# Nanobody replacements at the surface of ribosomal protein uL24

The target is uL24, a protein of the large ribosomal subunit, from the Terrabacteria group. The binding site spans several strands and neighboring loops, where nonpolar side chains lie among charged ones.

Target sequence: MMRKIVKGDEVEVIAGRNKGERGTVRKYIVESDRVVIEGVNLVKKHMKQGRARQAGIIEVEAPLHVSNVMLVEPGTDEPTRVGIRKDADGKNERFSKKTGNSIPNPNA

Starting nanobody (VHH): QLQLVESGGGLVQAGGSMRLSCAASGSIDDDLVGWHRQAPGKQRELVAAIYDEITYYDDSVKGRFTISRDNTKNTVYLQMNSLKVEDTAVYYCARNDLVTDQWTYWGQGTQVTVSS

In silico complex, binder last:
Amino acid sequence: MMRKIVKGDEVEVIAGRNKGERGTVRKYIVESDRVVIEGVNLVKKHMKQGRARQAGIIEVEAPLHVSNVMLVEPGTDEPTRVGIRKDADGKNERFSKKTGNSIPNPNA
Amino acid sequence: QLQLVESGGGLVQAGGSMRLSCAASGSIDDDLVGWHRQAPGKQRELVAAIYDEITYYDDSVKGRFTISRDNTKNTVYLQMNSLKVEDTAVYYCARNDLVTDQWTYWGQGTQVTVSS
């Protein structure tokens, strides 16, 4: 169960209103294949209703579908598609399809 | 799966202070976490919430309660000062699911009783 994009990756948004924005993946939401990206796709969340004033509003990063982001490869600082392959020990590892370099797990 | 456990409740005199803890079985540093309370005969209400560095407080507790987080301990705190009898309730912590906007992983609750 190896995902191409994981918490801690630097990503760039490649589609929609946030296109070109970058940030660190804060959370991967498995059930919907969405990611929460620090500082990206900020929306207002009403914590309490029934007030005409805007009291009780906080900003949160709304999740984006993973198909709308690309990994920014460490070292090159360029967006890349990600592949999965076996390493010398037979374990799955991520690699950059652009460079062929392995992509370390930022949570290891 | 994530579990949240509340602790720190008890009996306290009006005007007193108490700190509640919400200990998580895993990381919650990227989550929207909230303290709720339910007084006898009342509906559960959100009291305070924290998301990253952003906090929210219900008007009834502003200036008296402080929510905080210690990510090294996977714990969210509620510091309650200048307690009033009206603060008597079972206090619960929960995580908000940002996709569905539902509070999940409710703890068992911790009783806070404020006597005059």

All structures and binding outcomes here are predictions from modeled complexes, not measurements. Residues are numbered sequentially along each chain, without an antibody scheme. Each step modifies the template, meaning the best design so far.

## Histidine in place of Tyr51, glycine in place of Asp52

Owing to these CDR2 replacements, the predicted complex weakens greatly. In the template, Tyr51 rests against target Val60 and Glu61 and hydrogen bonds to the latter, while Asp52 forms a salt bridge with target Arg26. Histidine has less reach and glycine has no charge, so both interactions may suffer, but the variant cannot be placed reliably.

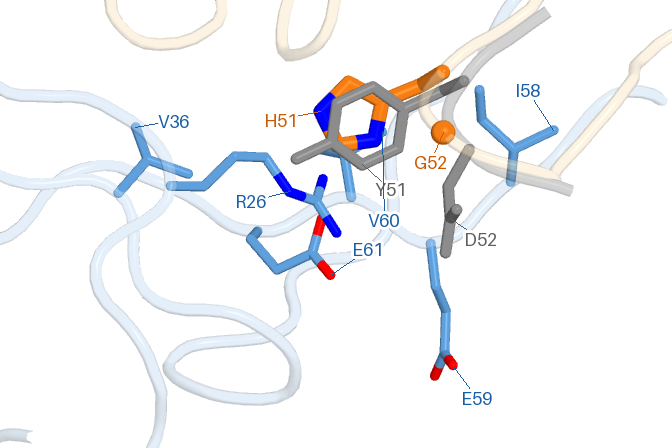
Histidine in place of Tyr51 and glycine in place of Asp52, with old side chains gray, new ones orange, and target residues including Arg26, Val60 and Glu61 blue. Dashes in these pictures mark polar contacts in a single prediction; some don't hold up in repeat predictions, and the text doesn't count them.

## Leucine in place of Asn96, proline in place of Val99

This CDR3 pair is predicted to leave the binder holding the target far less tightly. Asn96 hydrogen bonds to target Lys45, and Val99 touches target Ile29 and Pro63. Leucine's side chain cannot make that bond, and proline may distort the loop. No dependable pose emerges to distinguish these explanations.

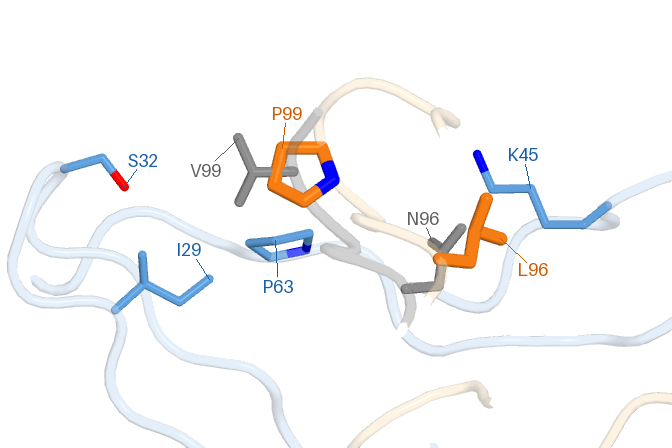
Leucine in place of Asn96 and proline in place of Val99, with target Ile29, Lys45 and Pro63.

## Aspartate in place of Tyr51

The computed effect of aspartate in place of Tyr51 is strongly unfavorable. The ring that meets target Val60 and Glu61 is removed, and the binding position becomes uncertain. A short acid probably covers the valine poorly and repels the glutamate.

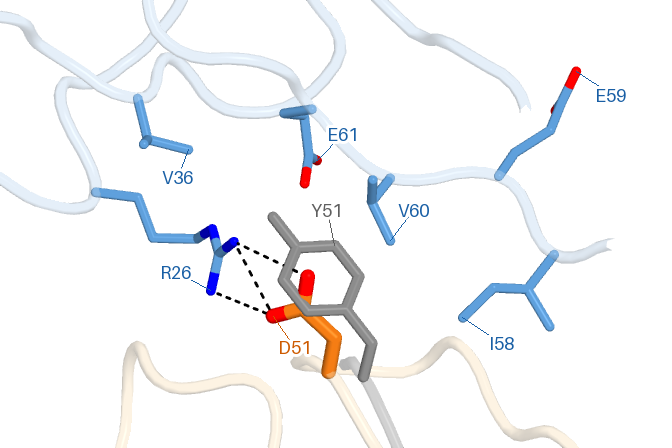
Aspartate in place of Tyr51, with target Glu59, Val60 and Glu61.

## Lysine in place of Ile54

Lysine in place of Ile54, in CDR2, is expected to raise affinity. Isoleucine contacts only target Ile58. Lysine keeps that contact, reaches target Glu59 and hydrogen bonds to its backbone. Its long hydrocarbon stem seems to preserve the packing while allowing a polar link to the strand. This design becomes the template.

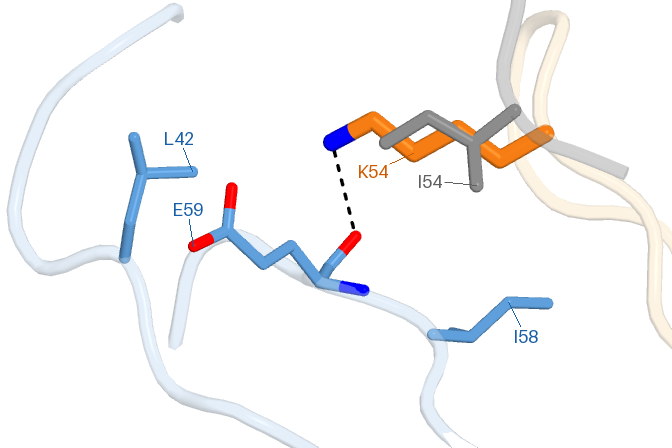
Lysine in place of Ile54, with target Leu42, Ile58 and Glu59.

## Threonine in place of Lys54, aspartate in place of Leu98

With these replacements, the modeled complex stays about as stable as before. Threonine touches target Ile58 but gives up Glu59. In CDR3, aspartate keeps leucine's contact with target Pro63 and adds a salt bridge to target Lys27, which no longer lies near the like charge of binder Arg95. Gains and losses may cancel, and the template is unchanged.

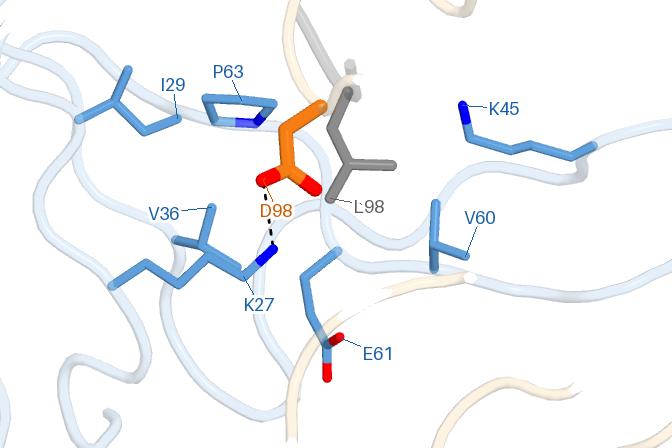
Aspartate in place of Leu98, with target Lys27 and Pro63.

## Glutamate in place of Leu32, leucine in place of Thr55

Together, these replacements are predicted to leave binding much looser. Leu32 in CDR1 lies against target Lys45, whereas Thr55 in CDR2 only grazes target Ile58. Glutamate might seem a natural partner for lysine, but nonpolar packing may matter more here. That remains tentative, given the paired change and the lack of a trustworthy pose.

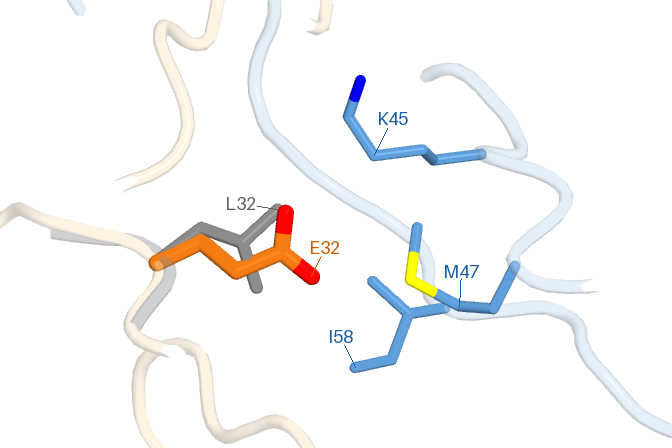
Glutamate in place of Leu32, overlaid on the earlier design's pose, with target Lys45, Met47 and Ile58.

## Glutamate in place of Asp30, phenylalanine in place of Thr55

The predicted effect of this pair on binding is essentially null. In CDR1, Asp30 touches target Arg26 and forms a salt bridge with target Lys7; glutamate moves the bridge to Arg26. Phenylalanine, like threonine, hardly reaches target Ile58. One ion pair apparently substitutes for another, and neither replacement is kept.

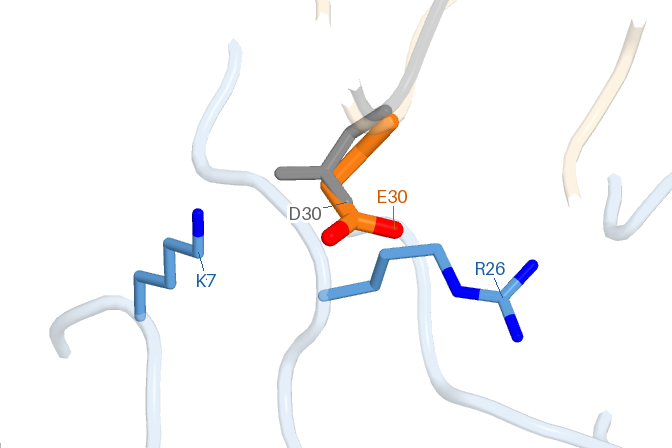
Glutamate in place of Asp30, with target Lys7 and Arg26.

## Tryptophan in place of Tyr51

Tryptophan in place of Tyr51 is expected to lower affinity. It retains the contact with target Val60 and the hydrogen bond to Glu61, and also reaches target Arg26 and Val36. However, binder Asp59 loses its salt bridge to target Lys48, and binder Val99 leaves target Arg34. The larger ring may shift the nanobody at the expense of contacts elsewhere.

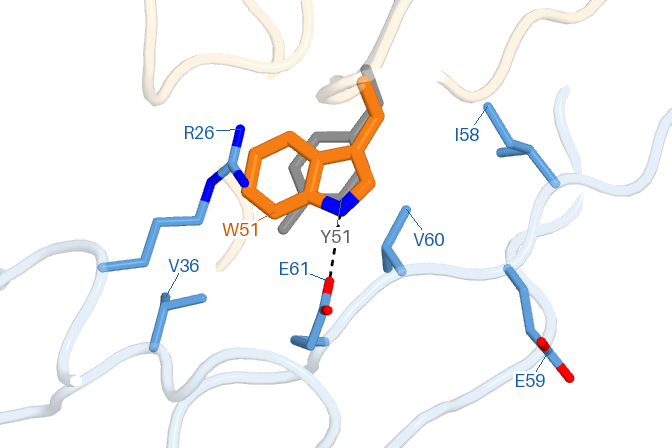
Tryptophan in place of Tyr51, with target Arg26, Val36, Val60 and Glu61.

## Histidine in place of Tyr51, asparagine in place of Asp58

Owing to these CDR2 replacements, the predicted complex weakens sharply, and its geometry is unresolved. Binder Asp58 only brushes target Lys48, so disturbing tyrosine's hold on target Val60 and Glu61 is the likelier cause, although histidine is not tested alone.

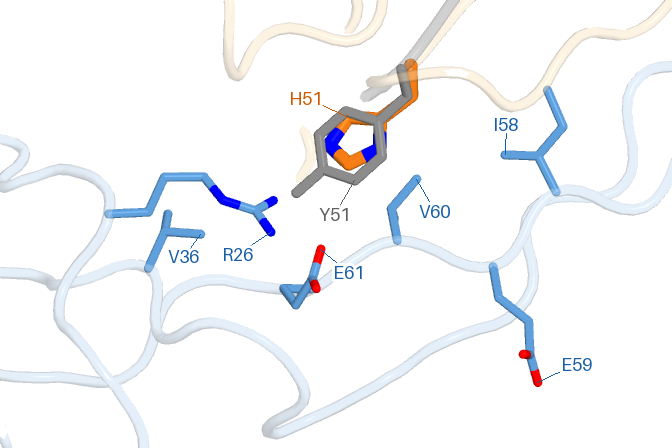
Histidine in place of Tyr51, with target Val60 and Glu61.

## Tryptophan in place of Leu98

Tryptophan in place of Leu98 is predicted to leave the binder less tightly attached. Leucine touches target Pro63, while tryptophan also spreads over target Val43, Val60, Glu61 and Ala62. Its neighbor Val99, though, loses both target Arg34 and Pro63, suggesting that the added bulk displaces part of CDR3.

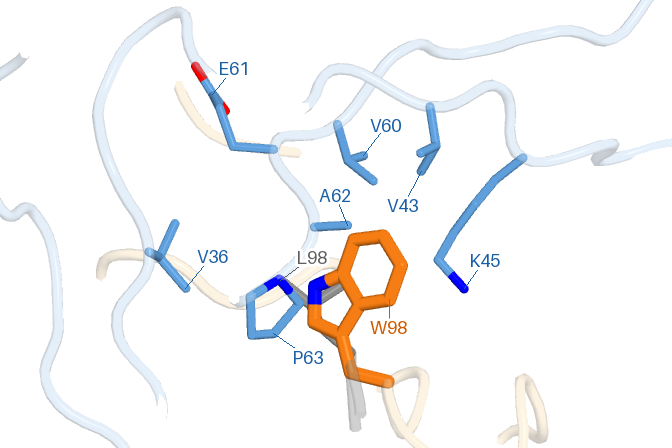
Tryptophan in place of Leu98, with target Val43, Val60, Glu61, Ala62 and Pro63.

## Valine in place of Tyr51, isoleucine in place of Leu98

The computed effect of this pair on binding is very unfavorable. Valine still meets target Val60 but loses the hydrogen bond to Glu61, and isoleucine trades target Pro63 for Val60 and Ala62. Binder Asp52 now sits near the like charge of target Glu61, while binder Asp30, Leu32 and Val99 lose contacts. Nonpolar contact alone seems insufficient to hold the original arrangement.

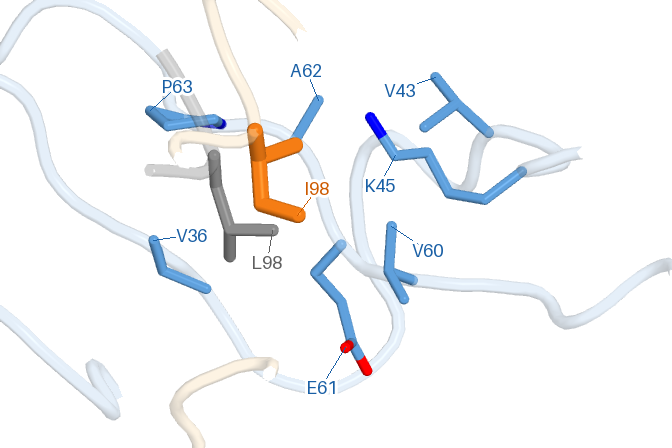
Isoleucine in place of Leu98, with target Val60, Ala62 and Pro63.

## Tyrosine in place of Asp30, glycine in place of Glu53

These replacements are expected to raise affinity. Tyrosine gives up aspartate's salt bridge to target Lys7, but lies across target Arg26, Val36, Glu38 and Glu61 and hydrogen bonds to Glu38. Binder Leu98 gains contact with target Lys45, while binder Asp52 loses its bridge to target Arg26.

A ring with a polar tip plausibly suits this mixed patch. Position 53 has no stable target contact before or after, but glycine could contribute through flexibility or charge removal. Both replacements enter the template.

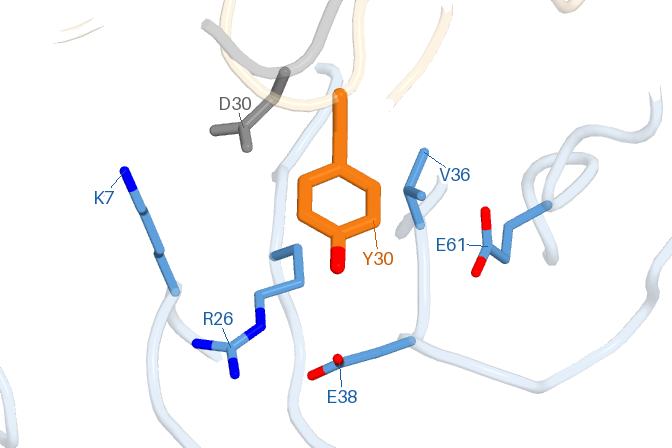
Tyrosine in place of Asp30, with target Lys7, Arg26, Val36, Glu38 and Glu61.

## Valine in place of Tyr30, isoleucine in place of Lys54

Owing to this pair, the modeled complex weakens. Valine touches target Arg26 and Lys27 but misses the rest of tyrosine's patch. Isoleucine rests on target Ile58 and Glu59 without lysine's hydrogen bond to the backbone. Binder Asp52 regains its bridge to target Arg26, apparently too little compensation, and binder Val99 loses its packing.

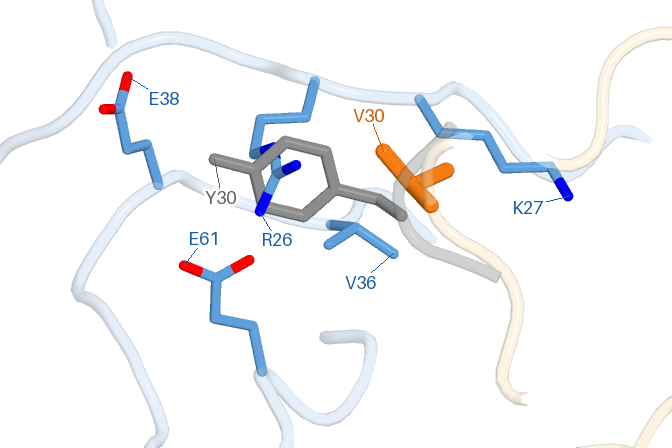
Valine in place of Tyr30, with target Arg26, Lys27, Val36 and Glu38.

## Isoleucine in place of Val33

Isoleucine in place of Val33 is predicted to leave binding about as tight. Neither side chain at this CDR1 position consistently touches the target, so the extra carbon probably has little to act on. The template keeps valine.

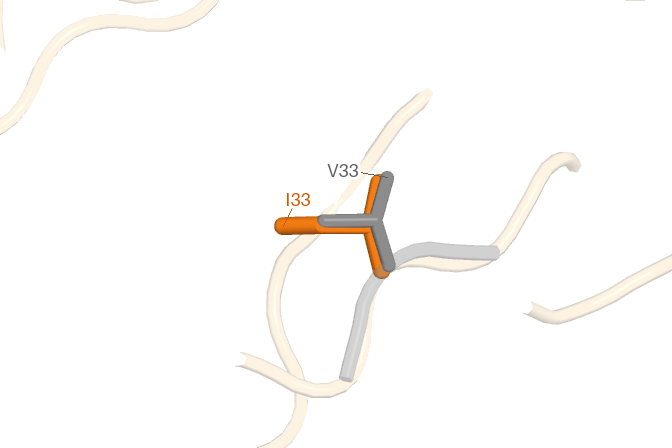
Isoleucine in place of Val33, with no target residue near enough to draw.

## Isoleucine in place of Val99

The modeled effect of isoleucine in place of Val99 is roughly neutral. It keeps contact with target Arg34 and exchanges target Pro63 for Ile29, seemingly an even trade of nonpolar surfaces. The replacement is not carried forward.

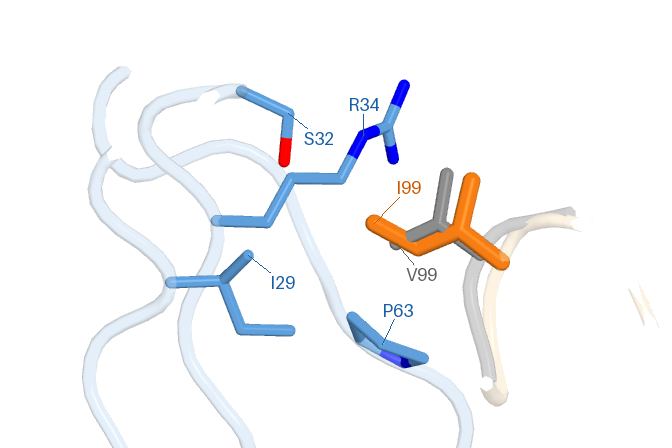
Isoleucine in place of Val99, with target Ile29, Arg34 and Pro63.

## Histidine in place of Tyr30

Histidine in place of Tyr30 is expected to lower affinity. It touches and hydrogen bonds to target Arg26 but loses Val36, Glu38 and Glu61. A new salt bridge between binder Lys54 and target Glu59 does not make up the difference. Because binder Gly53 is unchanged, this step supports a contribution from tyrosine itself, probably through its longer reach.

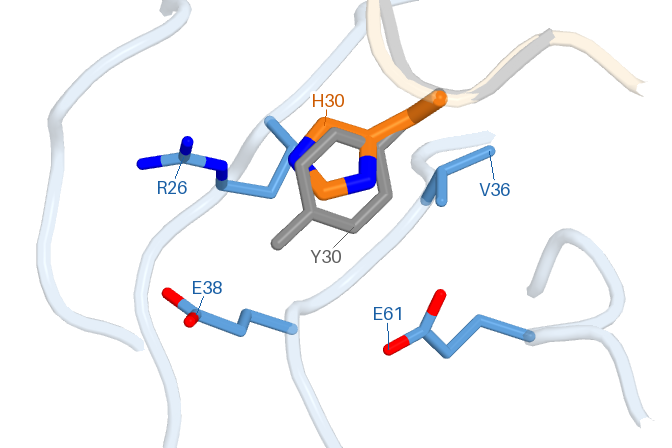
Histidine in place of Tyr30, with target Arg26, Val36, Glu38 and Glu61.

## Glutamine in place of Tyr51

Owing to glutamine in place of Tyr51, the predicted complex weakens severely. In this template, tyrosine hydrogen bonds to both the backbone and side chain of target Glu61. Glutamine keeps the backbone bond and the contact with target Val60, but loses the side-chain bond. Binder Tyr30 and Lys54 lose their hydrogen bonds too, although Lys54 gains a salt bridge to target Glu61. Tyr51 may therefore help align other interface residues.

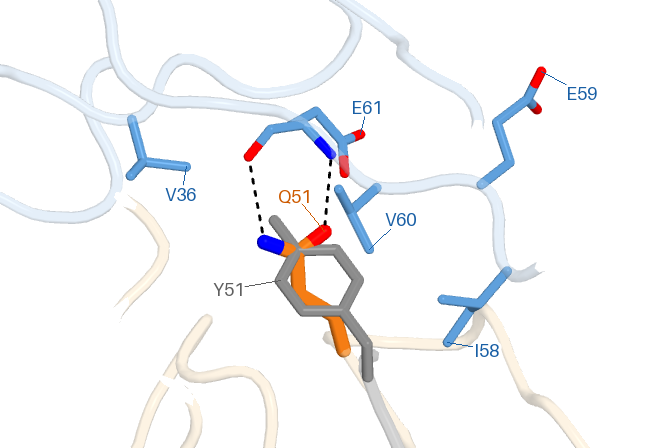
Glutamine in place of Tyr51, with target Glu59, Val60 and Glu61.

## Glutamate in place of both Leu32 and Val99

These replacements are predicted to leave the binder far less tightly bound. Leu32 sits against target Lys45 and Met47, and Val99 against target Arg34 and Pro63. Despite the nearby positive charges, burying acids against methionine and proline is probably costly. With no reliable structure for the variant, the share of each replacement is unclear.

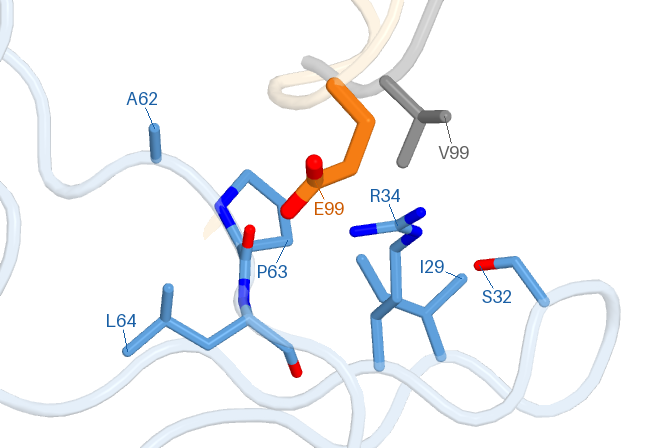
Glutamate in place of Val99, overlaid on the earlier design's pose, with target Ile29, Arg34 and Pro63.

## The resulting design

The best design carries tyrosine in place of Asp30, glycine in place of Glu53 and lysine in place of Ile54. Its predicted binding is far better than that of the starting nanobody, and its interface is modeled with moderate confidence.

Final sequence: QLQLVESGGGLVQAGGSMRLSCAASGSIDYDLVGWHRQAPGKQRELVAAIYDGKTYYDDSVKGRFTISRDNTKNTVYLQMNSLKVEDTAVYYCARNDLVTDQWTYWGQGTQVTVSS

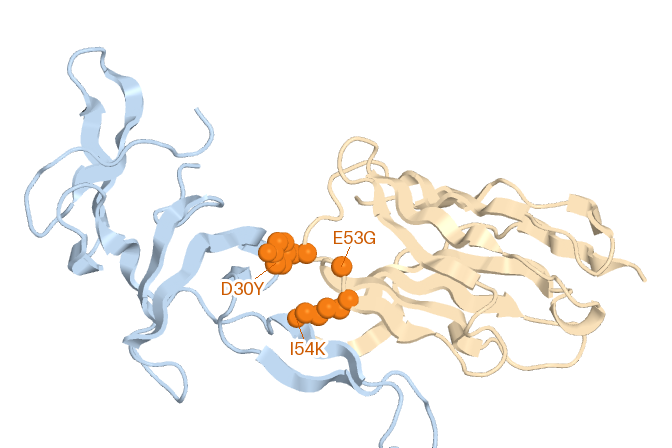
The final complex, with the target pale blue, the binder pale orange and side chains that differ from the start as orange spheres.

## What uL24 wants from a binder

The predictions favor tyrosines that combine packing with hydrogen bonds to target glutamates. Binder Tyr51 covers target Val60 and bonds to Glu61, and every variant lacking it fares worse. Binder Tyr30 spans target Arg26 and Val36 to reach Glu38. At binder position 54, lysine is preferred to isoleucine, apparently for its bond to the backbone of target Glu59. The separate value of binder Gly53 is unknown.

Around these, the predictions favor moderately sized nonpolar side chains: binder Leu32 against target Lys45 and Met47, Leu98 against target Pro63, and valine or isoleucine at binder position 99 against target Arg34. Binder Asp31, Asp59 and Asp101 pair with target Lys27, Lys48 and Lys45 respectively, though none is varied.

The models disfavor tryptophan at binder positions 51 and 98, where local gains come with losses elsewhere. They also disfavor the combinations that put glutamate at binder position 32, or leucine at 96 with proline at 99. A nearby opposite charge or a larger contact patch is not, on its own, a reason to give up existing packing and hydrogen bonds.